The target is a glycyl-radical enzyme activating protein from Candidatus Hydrogenedentes, possibly a single domain of it.

Target sequence: MLTPATPWSEPPGGGADTPSGVVFDIQRMCVHDGPGIRTVVFLKGCPLRCAWCHNPEGMDPRPQLLYHAAACVQCGKCAEVCPEGAHLFDSETGHLLDRSRCRACFACVDACCAGALTRAGRTMTVAEVMAEALRDKPFYDATGGGITLSGGEPLAQPEFARALLAAARGAGVHTCVETSCAVPWAVLQGVLPVTDLFLADLKETDPALHKHHTGRGNRRILANLRALDRAGAALVLRCPLVPGATLRDDHLAAVAALVKSLNRPPEVHIMAYHPGGLAKREKIGGAPPSPPPPGKPMNWQEAEAAAERLRRLGVGRVRAV

Starting binder sequence: EKEKARERVYRIFKEENEGYDSDDWYEELKRIVEKYIELFKGLTEKQIKRFIKLFRKRNKRRR

Every structure here was computed, and every statement about binding is a prediction drawn from a modeled interface, not a measurement.

The first variant made the swap F51L in the binder's third helix, where the phenylalanine rested against the target's M29 and I37. Predicted affinity was far lower, and the starting sequence remained the working design. The variant could not be placed on the target with confidence. Leucine is hydrophobic too, so the site probably depended on the size or flat shape of the ring.

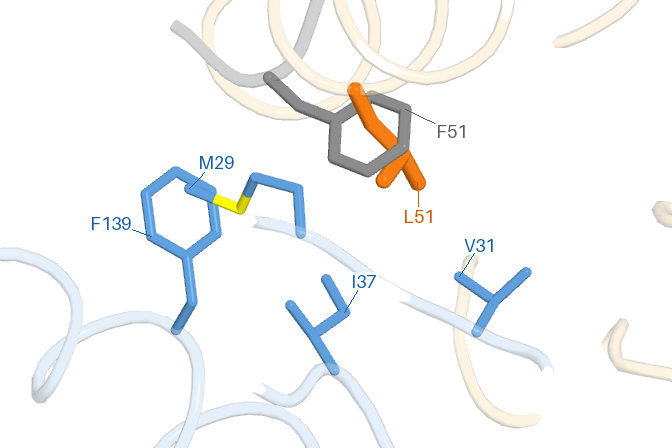
F51L near the target's M29, V31, I37 and F139, with the old side chain gray, the new one orange and target residues blue. Each close-up shows one of several predicted models, with close polar atoms joined by dashes; the text counts only contacts that most of the models share.

R50T replaced the neighboring binder arginine, which touched the target's F139 and lay close to its positively charged R28 and R135. The swap was predicted to be tolerated, with about the same result, and was not kept. Threonine retained the F139 contact without the crowding of like charges. Either that repulsion cost little, or its relief was offset by losing the long side chain.

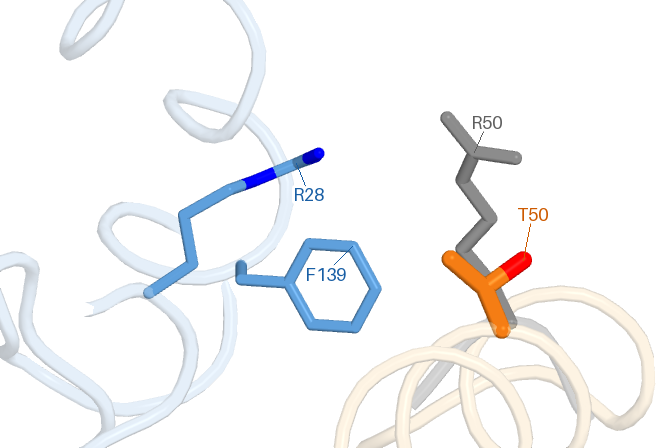
R50T beside the target's R28 and F139.

Y36F and F51A came together. In the binder's second helix, Y36 lay against the target's V31 and H32 and hydrogen-bonded to H32, while F51 met M29 and I37. The pair was predicted to be severely damaging, and no reliable binding arrangement emerged. Removing the ring at 51 was a plausible cause, although the effect of losing the tyrosine hydroxyl could not be separated from it.

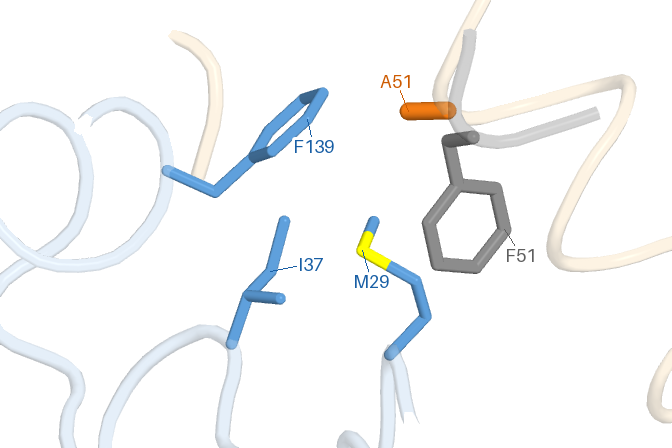
F51A with the target's M29, I37 and F139.

The next variant combined K35G, at a second-helix position with no lasting target contact, and L43A, in the binder loop that touched the target's F139 and T143. It was far inferior by the score, and its position on the target was uncertain. Alanine may have left a hydrophobic gap, and glycine may have loosened the helix. Either could account for the result.

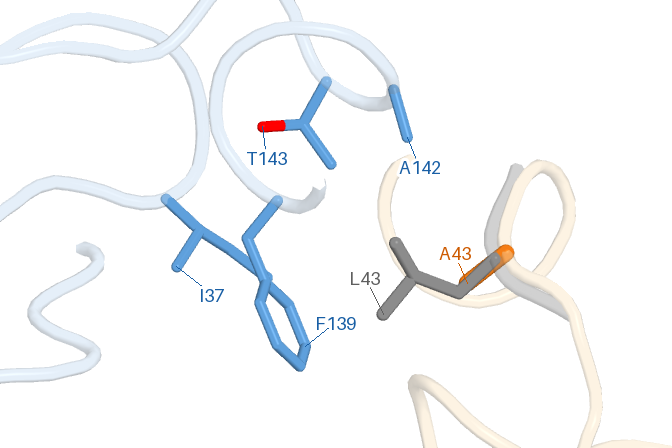
L43A near the target's I37, F139, A142 and T143, with the variant overlaid on the earlier design's pose.

F51I was paired with R62E, near the end of the binder's third helix. The phenylalanine had contacted the target's M29 and I37, whereas the arginine only grazed Q27. These swaps were expected to hurt greatly, and again the model found no dependable placement. Isoleucine may have been a poor substitute for the ring, but the charge reversal could also have contributed.

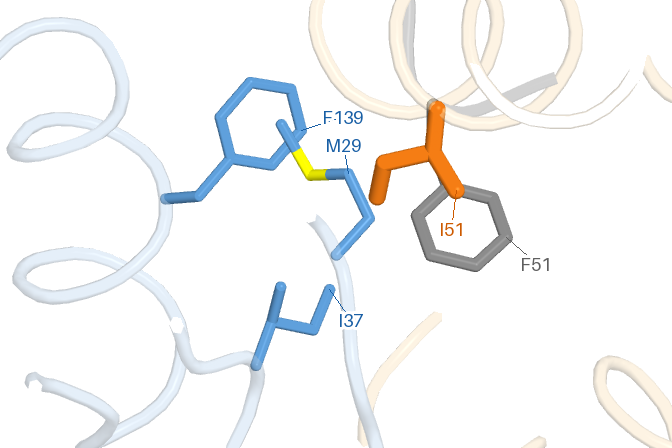
F51I near the target's M29, I37 and F139, with the variant overlaid on the earlier design's pose.

I32L altered a residue in the binder's second helix that brushed the target's V31 and H32. Predicted affinity was lower. Leucine settled against V31, and the binder's R58 picked up a contact with the target's C30. These added contacts did not explain the decline.

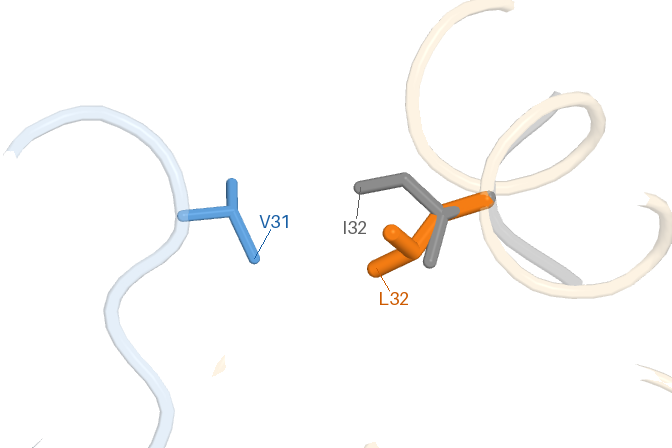
I32L beside the target's V31, with the old binder overlaid on the new pose.

L39K put a charge into the binder's second helix, where leucine had lain against the target's G36. The swap was predicted to be damaging. Lysine contacted the target's A142 instead. Elsewhere, the binder's F40 met the target's I37, and its R58 touched C30 and hydrogen-bonded to the backbone of M29. The binder seemed to have shifted, perhaps because a charged group suited this largely nonpolar patch poorly.

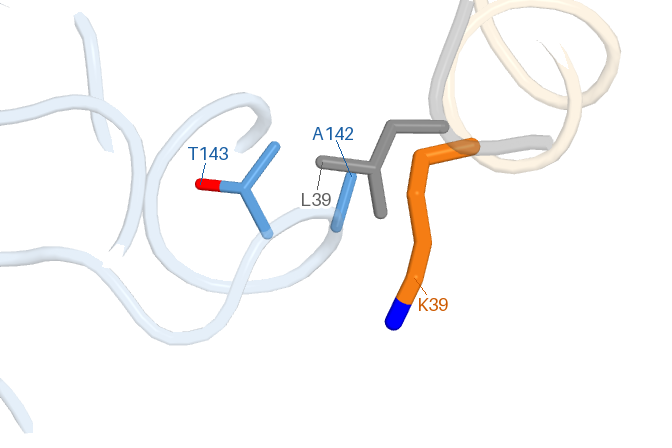
L39K with the target's A142 and T143, the old binder overlaid on the new pose.

F51V placed a small branched side chain where the binder's ring met the target's M29 and I37. This variant was inferior by the score and could not be docked convincingly. Its decline was smaller than leucine's, for no evident reason, but both single swaps suggested that an aliphatic group could not do the ring's job.

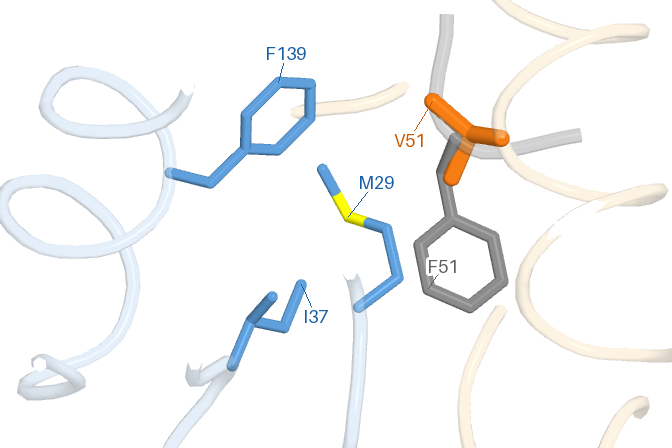
F51V with the target's M29, I37 and F139.

L39M and L43S changed the binder leucines that touched the target's G36 and its F139 and T143, respectively. Together they were expected to hurt. Methionine reached the target's I37, F139, A142 and T143, while serine made no lasting contact. The binder's Y36 also gained I37, and its R58 gained C30. The methionine's wider reach may have failed to make up for the hydrophobic side chain lost at 43, although neither swap was tested alone.

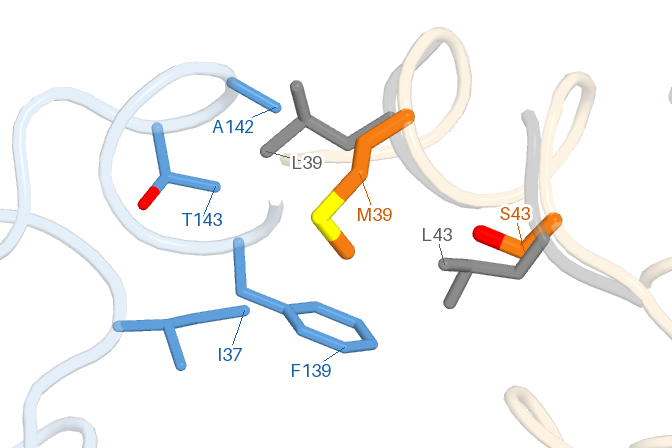
L39M and L43S near the target's I37, F139, A142 and T143, with the old binder overlaid on the new pose.

Q47V, in the binder's third helix, replaced a glutamine that touched the target's F139 and hydrogen-bonded to the backbone of P138. Predicted affinity fell. Valine kept F139 but lost P138, and the binder's R58 again met the target's C30. Valine may have been too short to span the site, and its branching close to the backbone is also unfavorable in helices.

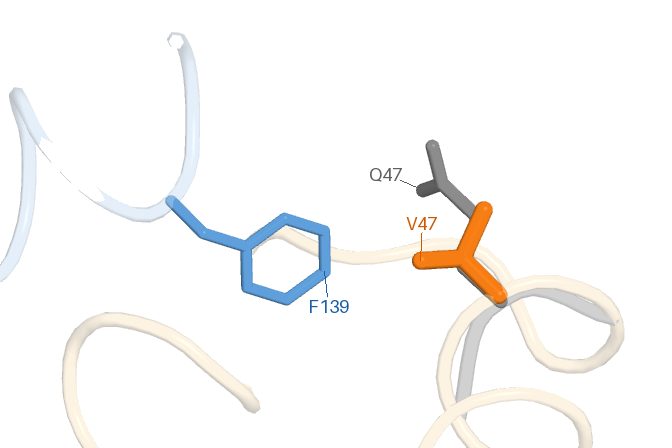
Q47V beside the target's F139, with the old binder overlaid on the new pose.

Y36N exchanged the binder tyrosine that contacted the target's V31 and H32, and hydrogen-bonded to the latter, for a small polar residue. The swap was predicted to be advantageous, and this variant became the working design. Asparagine kept only the V31 contact, so the contacts offered no clear reason for the gain. The hydrogen bond to H32 was apparently dispensable.

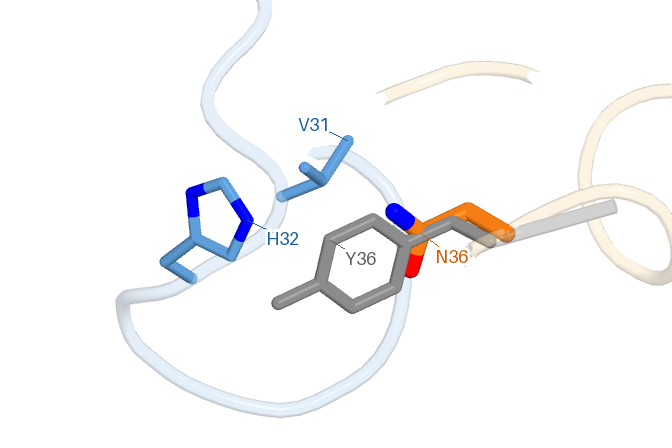
Y36N with the target's V31 and H32.

On that background came L43F and L54V. The loop leucine had touched the target's F139 and T143, and L54, in the binder's third helix, had touched R28 and M29. The pair was inferior by the score. Phenylalanine added the target's I37 and A142, valine kept the old partners, and the binder's R50 formed a salt bridge with the target's D136. A crowded ring or a less stable helix might have outweighed these additions, but the two effects could not be told apart.

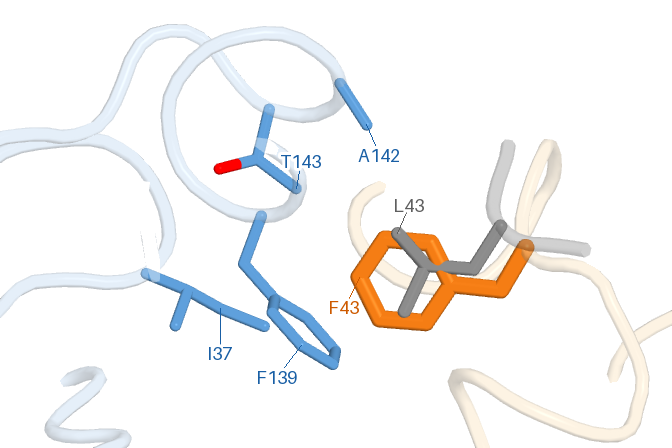
L43F among the target's I37, F139, A142 and T143.

L54E introduced an acid where the binder's leucine lay against the target's R28 and M29. Predicted affinity was higher, and the swap joined Y36N in the working design. Glutamate preserved both contacts and added a salt bridge to R28. Its methylene groups probably did some of the leucine's packing while its carboxylate complemented the arginine's charge.

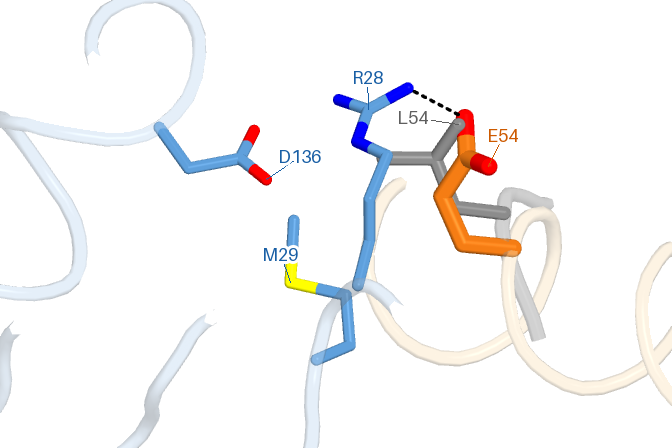
L54E with the target's R28, M29 and D136.

R50F and R58A removed two arginines from the binder's third helix. R50 had touched the target's F139 near the like charges of R28 and R135, while R58 had touched Q27 and hydrogen-bonded to the backbone of R28. The combination was predicted to be damaging. Phenylalanine contacted the target's R28, M29 and F139, alanine had no stable partner, and the binder's E54 lost its packing against R28. Because threonine had been tolerated at 50, the lost R58 hydrogen bond or intrusion by the new ring seemed likelier causes than the missing charge at 50.

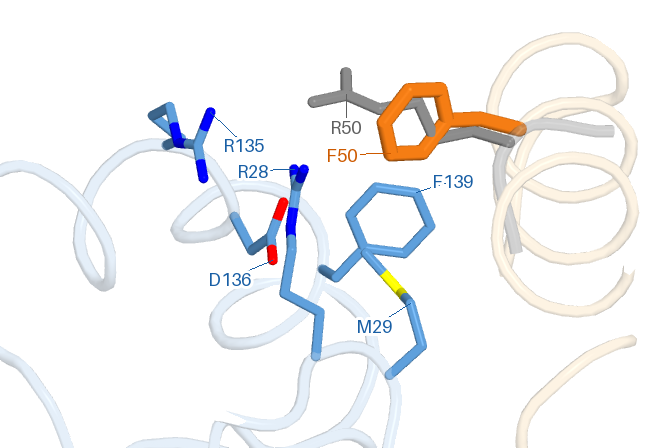
R50F near the target's R28, M29, R135, D136 and F139.

G42K and Q47L were made together. G42, at the end of the binder's second helix, skimmed the target's A142, and Q47 by then contacted only F139. The variant was superior by the score, and both swaps entered the working design. Lysine lightly touched the target's A142 and T143, while leucine covered P138 and F139. Elsewhere, the binder's L43 gained I37, its F51 gained F139, and its R50 hydrogen-bonded to the backbone of R135 and no longer sat near that residue's charge. Leucine's longer reach compared with valine, or better helix stability from replacing glycine, could have tightened the fit. Neither swap could be credited alone.

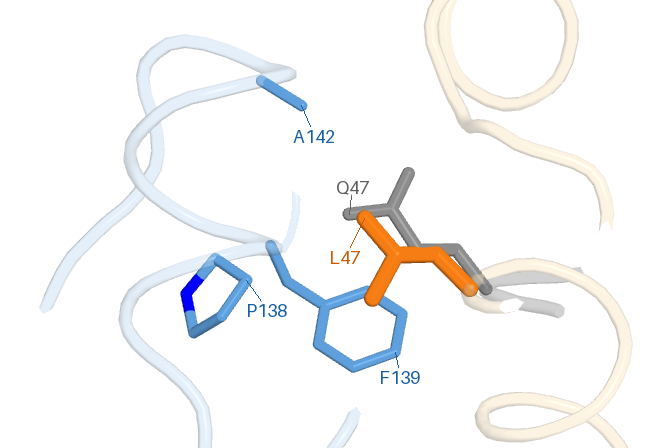
Q47L with the target's P138, F139 and A142.

K46E reversed a charge in the binder's third helix, at a position with no persistent target contact. Predicted affinity was essentially unchanged, and the working design kept its lysine. Glutamate found no partner either, which probably explained why the charge mattered so little.

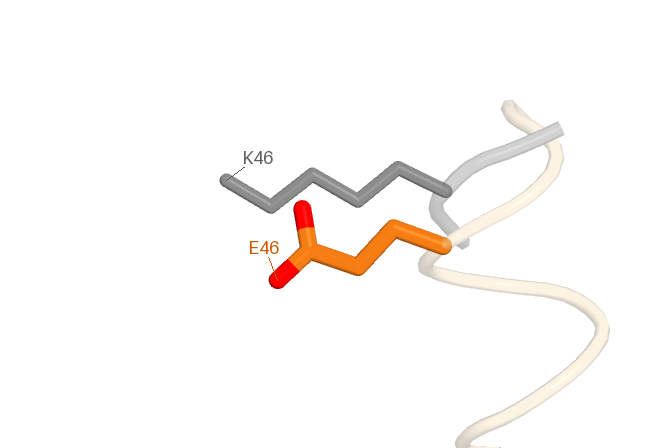
K46E, with no target residue close enough to be drawn.

E54R reversed the charge of the binder glutamate that touched the target's R28 and M29 and formed the salt bridge with R28. The swap was expected to hurt and was not adopted. Arginine retained both packing contacts but brought a positive charge next to R28, and the binder's I32 lost contact with the target's V31. With glutamate ranking above both leucine and arginine, charge complementarity was the likely explanation.

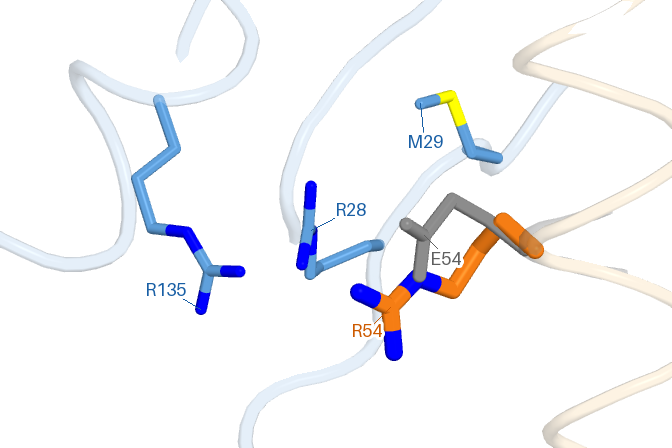
E54R near the target's R28, M29 and R135.

The best design overall carried Y36N, G42K, Q47L and L54E. Its predicted affinity was far higher than that of the starting binder, and its interface was modeled with confidence.

Final binder sequence: EKEKARERVYRIFKEENEGYDSDDWYEELKRIVEKNIELFKKLTEKLIKRFIKEFRKRNKRRR

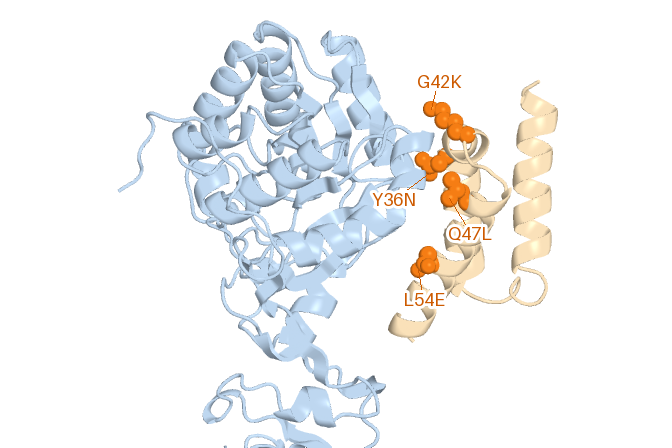
The whole final complex, with the target pale blue, the binder pale orange and side chains that differ from the start as orange spheres.

The predictions favored a hydrophobic center built on the target's M29, I37 and F139. Phenylalanine at binder position 51 touched all of these in the final design, and every variant with a smaller side chain there lost its reliable placement. Leucines surrounded it, with position 39 against the target's G36 and T143, position 43 against I37 and F139, and position 47 against P138 and F139. The evidence for leucine at 43 and 47 came only from paired swaps, as did that for lysine at 42.

Around that center, the predictions favored glutamate at binder position 54 to pair with the target's R28, and isoleucine at 32 and asparagine at 36 beside its V31. The binder's R58 hydrogen-bonded to the backbone of R28 and seemed worth keeping, although it was never changed alone. Its R50 ended up in a salt bridge with the target's D136, but had tolerated threonine earlier, and position 46 accepted either charge. The choices to avoid, by these predictions, were giving up the ring at 51, a positive charge at 39 or 54, valine at 47, leucine at 32 and, less certainly, a small residue at 43.